# Nanobody mutants against a Bartonella TusA family protein

The target is a sulfurtransferase TusA family protein from Bartonella.

Target sequence: MRRLLRRQANHKQRNRSGNYLVVEKSFIYDLCGLKCPLVLLKARKKRHLLPNNITLVILSDDPLAPLDIANYCQHNNYDFKKRLENHIHHLFIIPRQNT

Starting nanobody, numbered sequentially: EVQLVESGGGLVQPGGSLRLSCAASGRTVSSYNMAWFRQAPGQEREFVAGILSRTGYPLYADSVRGRFTNSRDNSKNTLYLQMNSLRAEDTAVYYCAAIRGGSGGMNVYPSEYYYWGQGTLVTVSS

The predicted pose of the binder on its target:
């Protein structure tokens, strides 16, 4: 991830944050097959590695993951969205753009 | 390294369908996270659909969910985007992009991808 962010900055070369640092940037992290609390632990670790302008989307088939991720978002001041598709939870951990 | 060539773009009426192909050479597509991006005039490139390298699981932007189907044919080393129920706002140049697959995740940002095709134009107009 850090390599990609540096490449993004270099690629945009001076054309500013408006070039590739759009607020709806996402990283989709496939954690299907894992059970909580491991899903939460890996999601939290990945969130710490990602910049605050990137939404983390967790894919999980564990029925407990929506609750665990929602609680994590509430306690860490992230916005949370969820969608169930093809029996897989898509759980959005969205950084708030606070000053 | 991988080379990507898109095809299948064209002019279509609203409600119509098109199928885009992205033929890959040099490496097998299953080693890569692959995505379709599109760019309308005056807009940034936006994520349309992706396929995770590890599982082949398809992913979609909200604007195309339920209308587009992304798939991968490893025997032909080709990625496909079936676009149904096309709308005027789907008009754009469509790009196929790839980056080596890894730890079970993929980015939806154009800047995260090393390999790009030349693009194929899709025009949805009456």
């Amino acid at each position: 991830m850090r390599r990609l962010l540096r490449r993004q900055a270099n690629h945009k070369q001076r054309n500013r944050s408006g070039n590739y640092l759009v607020v709806e940037k996402s990283f989709i992290y496939d954690l299907c097959g894992l059970k909580c609390p491991l899903v939460l632990l890996k999601a939290r670790k990945k969130r710490h590695l990602l910049p605050n302008n990137i939404t983390l989307v967790i894919l999980s088939d564990d029925p407990l993951a929506p609750l665990d991720i929602a609680n994590y978002c509430q306690h860490n001041n992230y916005d949370f969205k969820k969608r169930l598709e093809n029996h897989i939870h898509h759980l959005f951990i969205i950084p708030r753009q606070n000053t | 390294e991988v080379q990507l060539v898109e095809s299948g773009g064209g002019l279509v009426q609203p409600g119509g369908s098109l199928r885009l192909s992205c033929a890959a050479s040099g490496r097998t597509v299953s080693s890569y996270n692959m995505a379709w991006f599109r760019q309308a005039p005056g807009q940034e490139r936006e994520f349309v659909a992706g396929i995770l390298s590890r599982t082949g699981y398809p992913l979609y932007a909200d604007s195309v969910r339920g209308r587009f189907t992304n798939s991968r044919d490893n025997s032909k080393n080709t990625l496909y985007l079936q676009m149904n129920s096309l709308r005027a706002e789907d008009t754009a140049v469509y790009y196929c992009a790839a980056i080596r697959g890894g730890s079970g995740g993929m980015n939806v940002y154009p800047s995260e991808y090393y390999y790009w095709g030349q693009g194929t134009l899709v025009t949805v107009s009456s």

All structures and binding outcomes here are computed, not measured.

## Gly105→Val, Tyr114→Trp

In the binder's CDR3, Gly105 grazes target Phe27, Ile28 and Tyr29, while Tyr114 has no steady contact. The mutant ranks lower than the start. It has no reliable docked position; a branched residue may crowd the target strand, though either mutation could be responsible.

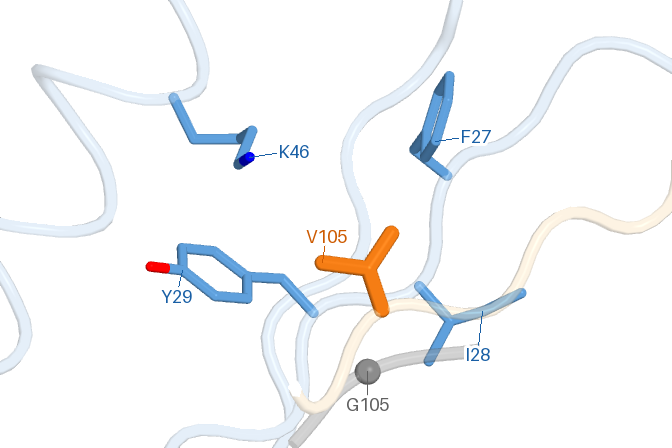
Gly105→Val near target Phe27, Ile28, Tyr29 and Lys46, with the old side chain gray, the new one orange and target residues blue. Throughout, dashed lines are the polar contacts of just the one model drawn; the discussion ignores those that don't recur across predictions.

## Ile99→Val, Tyr109→Asn

CDR3's Ile99 makes no lasting contact, and Tyr109 rests against target Lys25. Predicted binding is about the same, and the starting design stays. The binder shifts, Asn109 only brushes Lys25, and binder Val108 leaves target Ile28, so these contacts seem dispensable here.

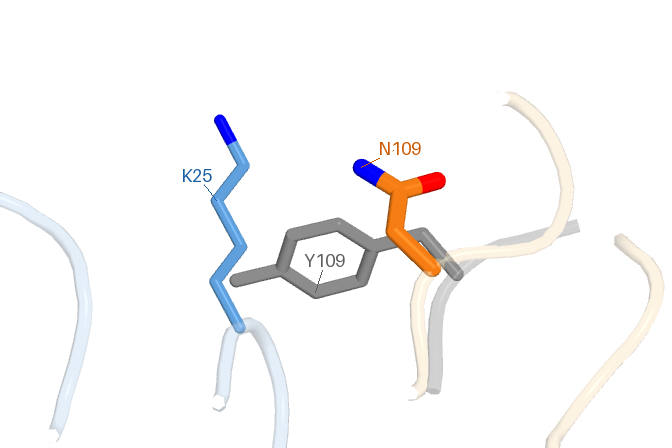
Tyr109→Asn beside target Lys25, with the old binder superimposed on the new pose.

## Arg54→Asn, Thr55→Ile, Gly105→Ala, Pro110→Ile

In CDR2, Arg54 forms a salt bridge with target Asp30, which Thr55 grazes. Gly105 skims target residues 27–29, and Pro110 has no steady partner. The modelled interface deteriorates. Docking becomes uncertain, perhaps partly because neither position 54 nor 55 now offers Asp30 a positive charge.

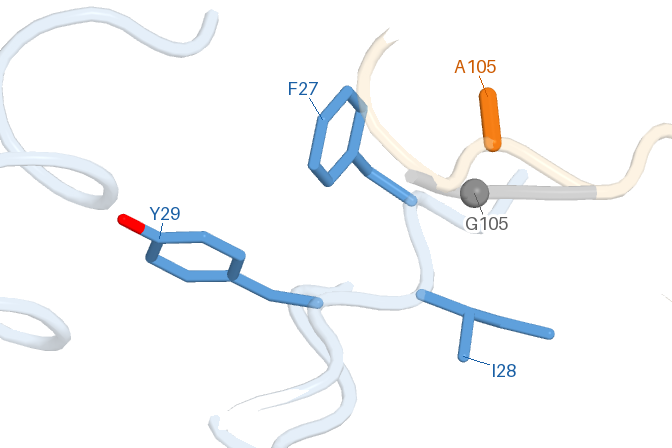
Gly105→Ala beside target Phe27, Ile28 and Tyr29.

## Thr55→Arg, Tyr114→Val

Binder Thr55 only brushes target Asp30, and Tyr114 makes no lasting contact. This mutant ranks far higher and becomes the best design so far.

Arg55 forms a salt bridge with Asp30 and lies against target Cys32. As the pose shifts, binder Tyr57 settles against target His90 and binder Asp62 pairs with target Lys81. A long, positive side chain suits the acidic Asp30 and is the likelier cause, since Val114 makes no steady contact, but the two mutations are not tested separately.

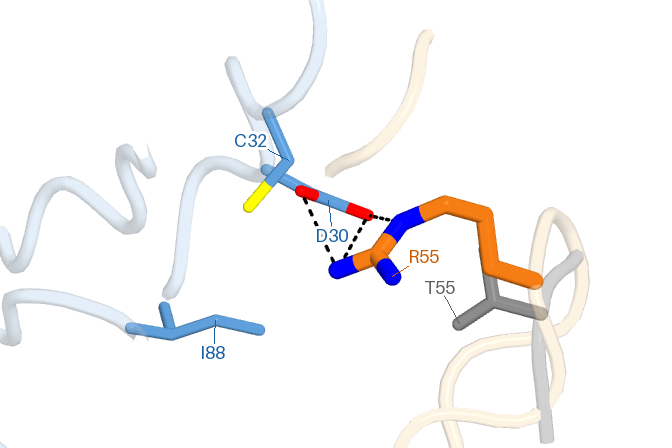
Thr55→Arg with target Asp30, Cys32 and Ile88.

## Tyr57→Asn

Tyr57 in CDR2 covers target Leu59, Ile88 and His90 and hydrogen-bonds to His90. Predicted binding is much weaker with asparagine. The binder has no dependable placement, suggesting that, with its present neighbours, it needs the ring to cover this largely nonpolar patch.

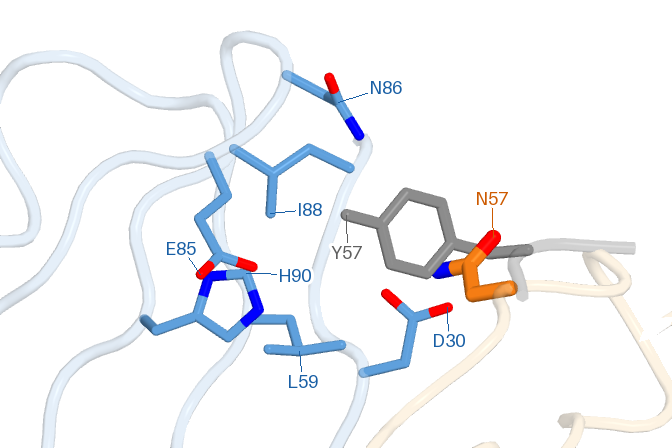
Tyr57→Asn among target Asp30, Leu59, Ile88 and His90.

## Leu59→Phe

The binder's Leu59, also in CDR2, leans on target Ile28. The ranking hardly moves, and the mutation is not kept. Phe59 reaches target Val57 and His90 as well as Ile28, so a ring fits, although the extra contact brings no evident gain.

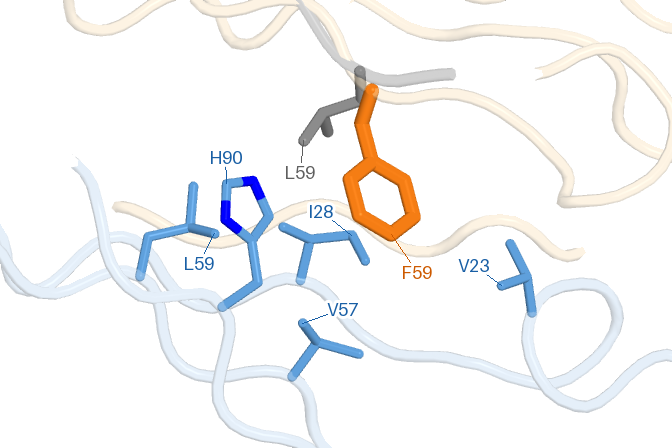
Leu59→Phe with target Ile28, Val57 and His90.

## Tyr57→Asp

Binder Tyr57, which lies across target Leu59, Ile88 and His90, now becomes acidic. The modelled interface deteriorates sharply. No trustworthy pose emerges; aspartate gives up the ring's coverage and may also be repelled by target Asp30.

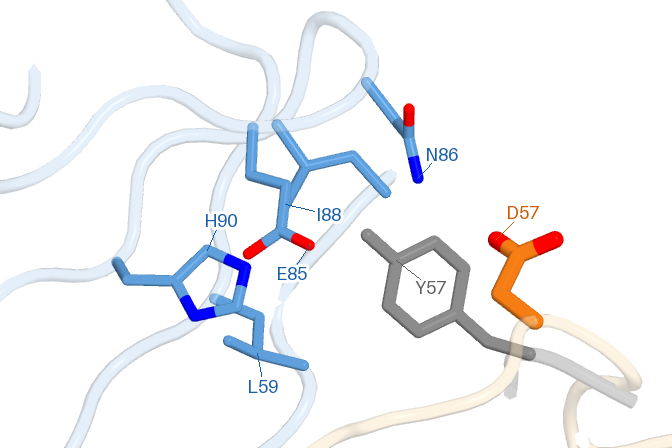
Tyr57→Asp near target Leu59, Glu85, Ile88 and His90.

## Ser111→Asp

Ser111 in CDR3 has no steady target contact. Predicted binding is essentially unchanged, so serine stays. Asp111 finds no partner either. Elsewhere, binder Met106 gains contact with target Ile28, and binder Asp62 loses its bridge to target Lys81.

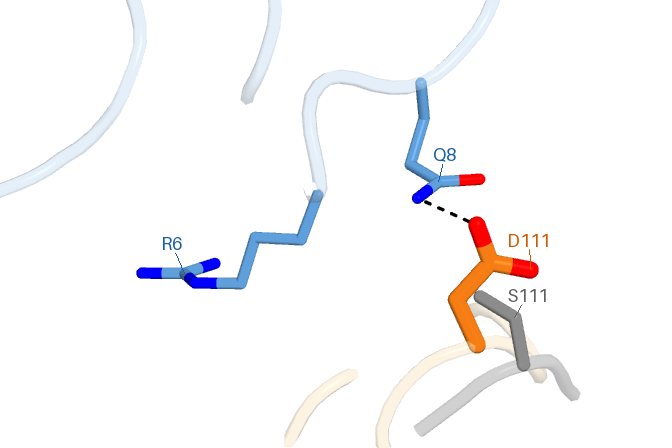
Ser111→Asp with target Arg6 and Gln8.

## Ser103→Phe, Gly104→Ile

In CDR3, Ser103 brushes target Tyr29, and Gly104 makes a backbone-to-backbone hydrogen bond with target Asp30. The pair ranks far lower.

Phe103 still only skims Tyr29, while Ile104 loses the backbone bond. The binder shifts, breaking its Asp62 bridge to target Lys81 and its Val108 contact with target Ile28. Glycine probably allows a close approach that isoleucine cannot, though Phe103 may contribute.

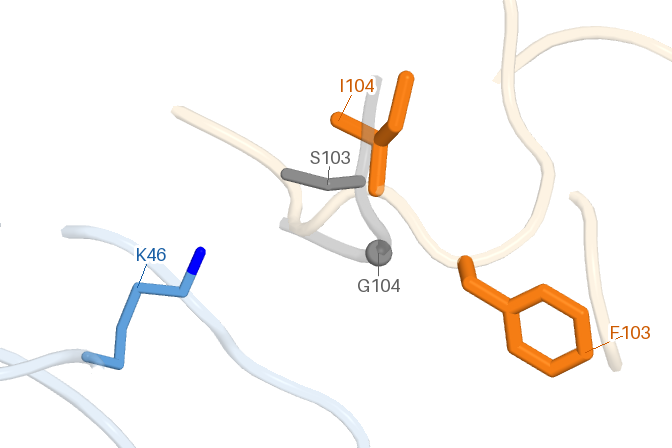
Gly104→Ile and Ser103→Phe with target Lys46.

## Leu52→Tyr, Gly104→Phe

Both binder residues meet target Asp30, Leu52 of CDR2 through packing and Gly104 through its backbone. Predicted binding weakens greatly. The complex cannot be modelled with confidence, plausibly because the added rings crowd the space around Asp30.

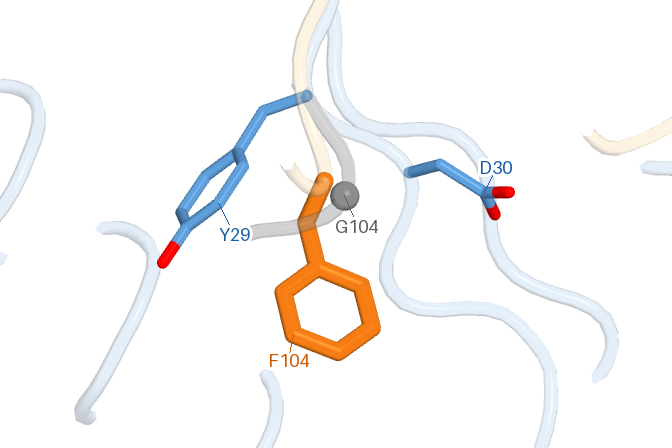
Gly104→Phe beside target Tyr29 and Asp30.

## Gly104→Pro, Gly105→Asn, Asn107→Ser, Tyr109→Pro

Along CDR3, Gly104 bonds to target Asp30 and Gly105 skims residues 27–29. Asn107 rests on target Phe27, and Tyr109 on target Lys25 and Ile54. The modelled interface deteriorates severely.

In a shifted pose, Asn105 meets Phe27, but Pro104 loses the backbone bond, and Ser107 and Pro109 merely graze target Ser26. Prolines restrict the backbone and lack an amide hydrogen, which may disrupt pairing with the target strand.

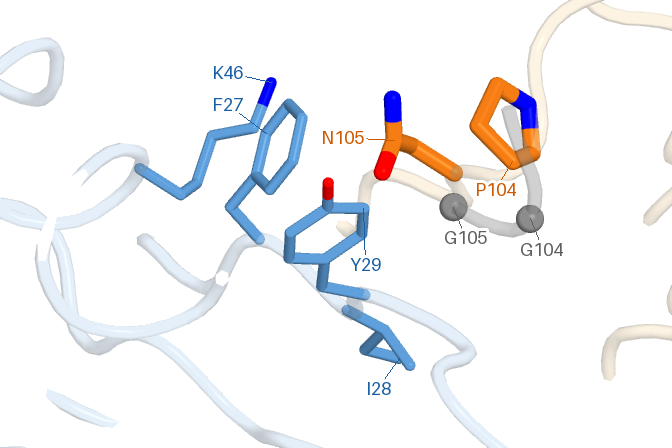
Gly104→Pro and Gly105→Asn near target Phe27, Ile28 and Tyr29, with the old binder superimposed on the new pose.

## Tyr57→Arg, Gly105→Lys, Tyr109→Ala, Pro110→Glu

Binder Tyr57 covers target Leu59, Ile88 and His90, and Tyr109 touches target Lys25 and Ile54. Gly105 skims the target strand, while Pro110 has no steady partner. The mutant ranks much lower. Its placement is unreliable; losing Tyr57 could be enough, given the single mutants there, but the other changes may add to it.

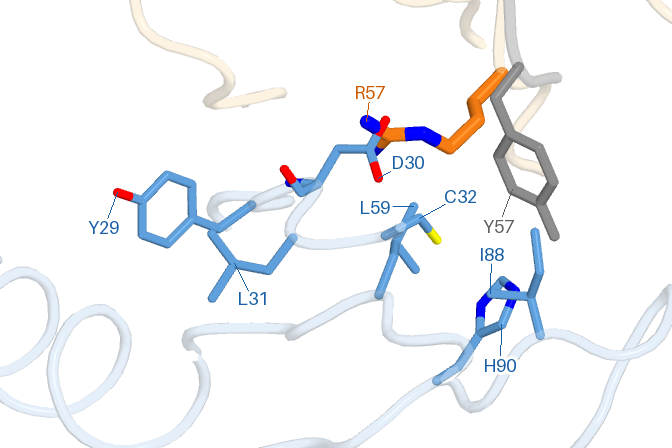
Tyr57→Arg near target Asp30, Leu59, Ile88 and His90, superimposed on the earlier design's pose.

## Val108→Asn

Val108 in CDR3 shares a backbone hydrogen bond with target Ser26 and sits against Ser26 and Ile28. Predicted binding is stronger, making this the best design so far.

Asn108 keeps that bond, adds hydrogen bonds to the backbone of target Glu24 and Ser26, and lies against Lys25 and Ser26. Its amide can satisfy exposed backbone groups as valine cannot. That apparently outweighs the lost contacts of binder Asp62 with target Lys81 and binder Asn107 with target Phe27.

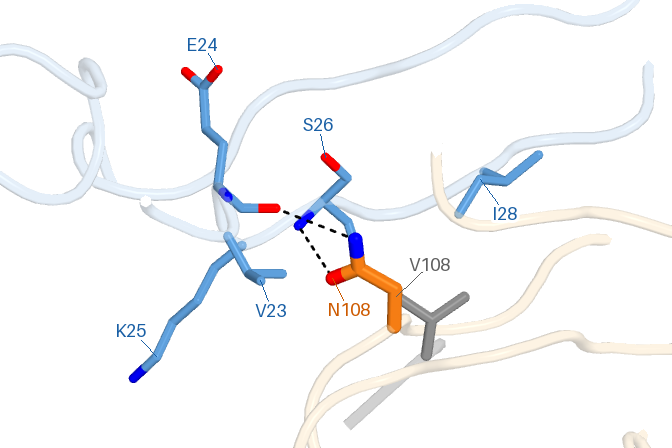
Val108→Asn with target Glu24, Lys25, Ser26 and Ile28.

## Arg54→Lys, Gly105→Ser

Binder Arg54 forms a salt bridge with target Asp30, and Gly105 lightly touches target residues 27–30. The mutant ranks about level and is not carried forward.

Lys54 only grazes Asp30 and binder Leu52 leaves it, while Ser105 nestles against target Phe27 and Tyr29. Binder Asp62 regains target Lys81, and Met106 meets target Ile28. Gains may balance losses, or Arg55 may make Arg54 redundant.

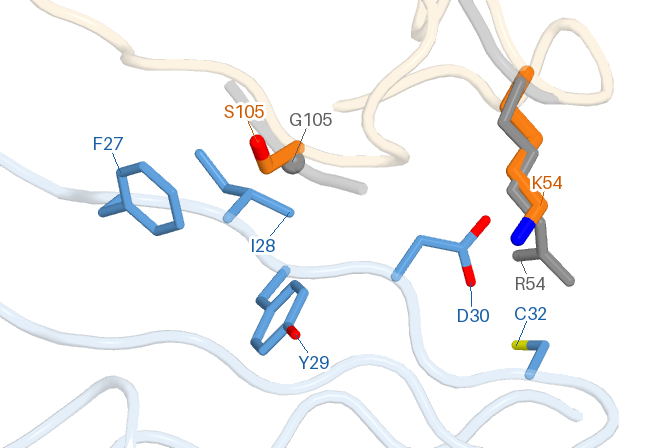
Gly105→Ser and Arg54→Lys with target Phe27, Tyr29 and Asp30.

## Leu52→Ala, Arg54→Gly, Tyr57→Asn, Leu59→Phe

In CDR2, Leu52 touches target Asp30 and Arg54 pairs with its charge. Tyr57 covers target Leu59, Ile88 and His90, hydrogen-bonding to His90 and the Glu85 backbone. Binder Leu59 touches target Ile28. The modelled interface improves, and this mutant takes over as the best design so far.

The pose shifts, leaving Ala52 and Gly54 without steady contacts. Asn57 hydrogen-bonds to Asp30 and touches Ile88, while Phe59 spreads across target Ile28, Val57, His90 and Phe92. Binder Arg55 trades packing against target Cys32 for a hydrogen bond to its backbone, and Met106 gains contact with Ile28.

Earlier, Tyr57→Asn alone ranks far lower and Leu59→Phe alone is neutral. Together, Phe59 may take over the nonpolar coverage while the smaller residues at 52 and 54 let Asn57 reach Asp30. No single mutation can be credited.

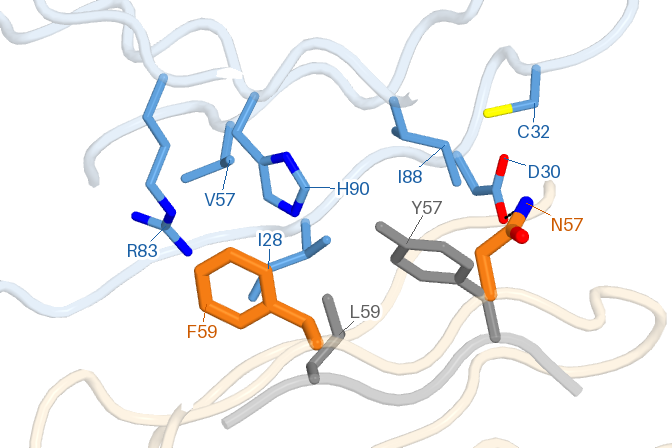
Tyr57→Asn and Leu59→Phe with target Ile28, Asp30, Val57, Ile88 and His90.

## Gly105→Asp

Binder Gly105 skims target Phe27, Ile28 and Tyr29. With aspartate, predicted binding is far weaker.

Asp105 gains a salt bridge with target Lys46, and both it and binder Asn107 meet Phe27. However, binder Arg55 loses its bridge to target Asp30, and Phe59 loses target Phe92. The new charge pair seems to come at the expense of more valuable CDR2 contacts.

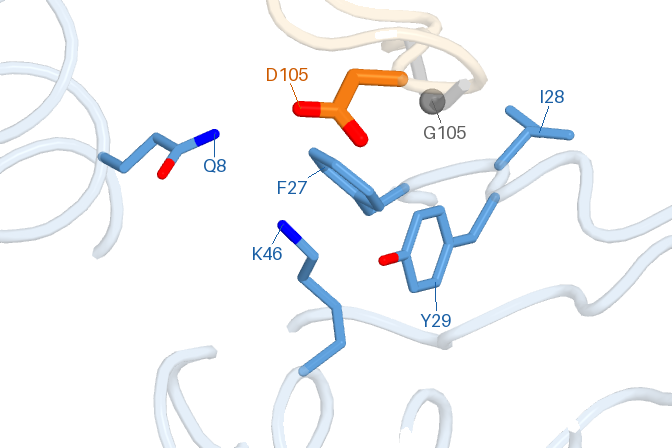
Gly105→Asp near target Phe27, Tyr29 and Lys46, with the old binder superimposed on the new pose.

## Phe59→Pro, Gly105→Ser, Asn108→Phe, Tyr109→Arg

Binder Phe59 covers target Ile28, Val57, His90 and Phe92, and Gly105 skims the strand. Asn108 bonds to the backbone of target Glu24 and Ser26, while Tyr109 touches target Lys25 and Ile54. The ranking falls steeply. No credible docking remains, probably because the aromatic cover at 59 and the amide at 108 disappear together.

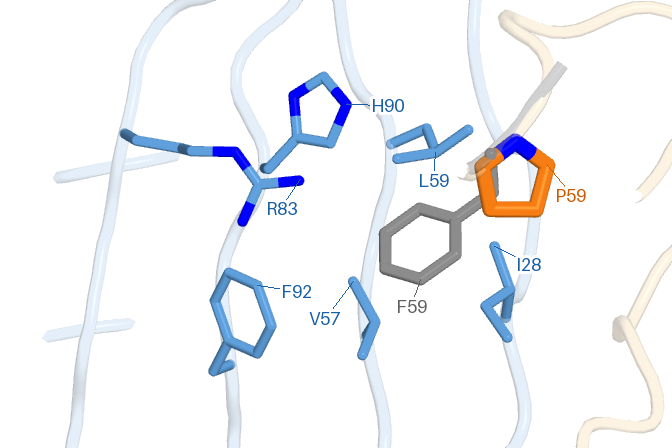
Phe59→Pro near target Ile28, Val57, His90 and Phe92, superimposed on the earlier design's pose.

## Asn108→Ala

Binder Asn108 lies along target Lys25 and Ser26, hydrogen-bonding to the Glu24 and Ser26 backbone. The alanine mutant ranks lower.

Like valine, Ala108 keeps the backbone-to-backbone bond with Ser26 and touches Ile28, but offers no side-chain hydrogen bonds. New contacts of binder Asp62 with target Lys81 and Tyr109 with Ser26 do not compensate, again pointing to the amide's value.

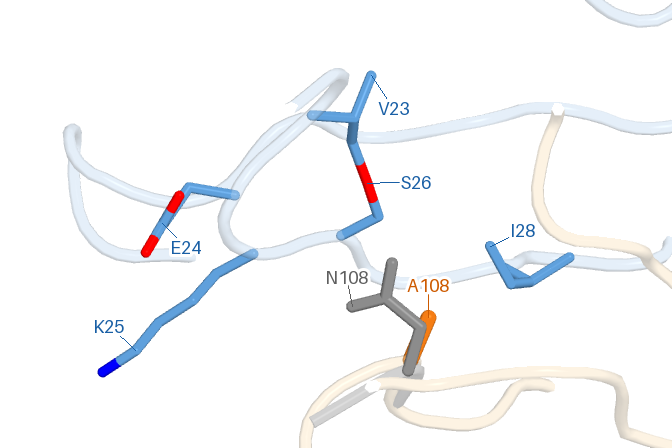
Asn108→Ala with target Glu24, Lys25, Ser26 and Ile28.

## Met106→Pro

Met106 in CDR3 rests against target Ile28 and shares a backbone hydrogen bond with it. The modelled interface deteriorates drastically. The binder has no convincing placement, likely because proline cannot donate a backbone hydrogen bond and distorts the paired strand.

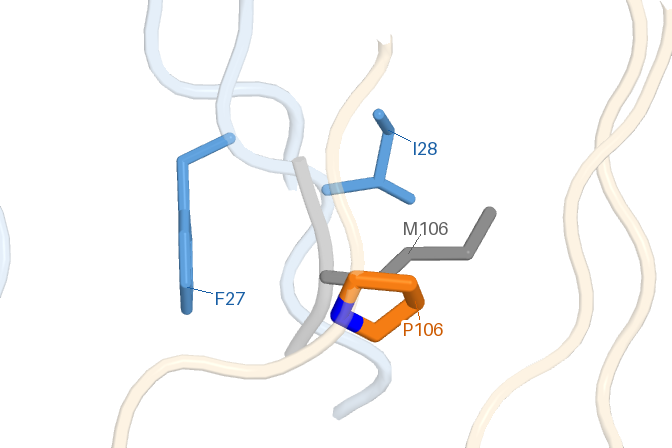
Met106→Pro beside target Phe27 and Ile28, superimposed on the earlier design's pose.

## The best design and what the target favors

The best design overall carries Leu52→Ala, Arg54→Gly, Thr55→Arg, Tyr57→Asn, Leu59→Phe, Val108→Asn and Tyr114→Val. It ranks far above the start, with a confidently predicted interface.

Final sequence: EVQLVESGGGLVQPGGSLRLSCAASGRTVSSYNMAWFRQAPGQEREFVAGIASGRGNPFYADSVRGRFTNSRDNSKNTLYLQMNSLRAEDTAVYYCAAIRGGSGGMNNYPSEYVYWGQGTLVTVSS

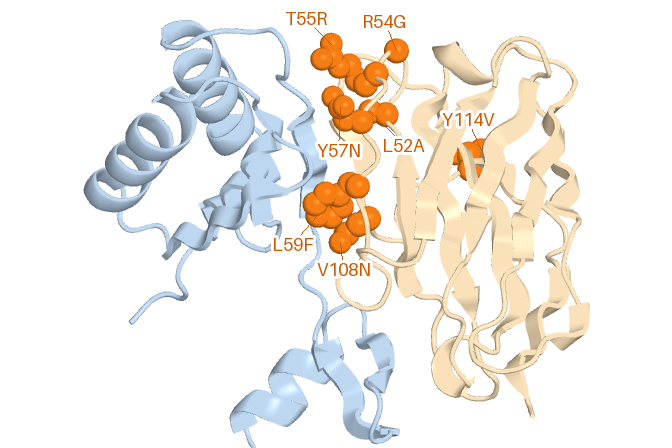
The whole final complex, with the target pale blue, the binder pale orange and side chains that differ from the start as orange spheres.

The predictions favor a CDR3 that pairs with the target's strand, backbone to backbone: Gly104 with target Asp30, Met106 with target Ile28 and Asn108 with target Ser26. Position 108 does best with an amide that also reaches the Glu24 backbone. Position 105 appears to suit glycine or serine.

In CDR2, they favor arginine at 55 against target Asp30, and an aromatic ring on the patch around target His90. That ring can be Tyr57, or Phe59 when accompanied by Asn57 and small residues at 52 and 54. Framework Asp62 and Arg65 form salt bridges with target Arg83 and Glu85, respectively, though neither is tested by mutation.

The predictions disfavor proline in the paired stretch, bulk at 104, aspartate at 105, and removing Tyr57 without reshaping its neighbours.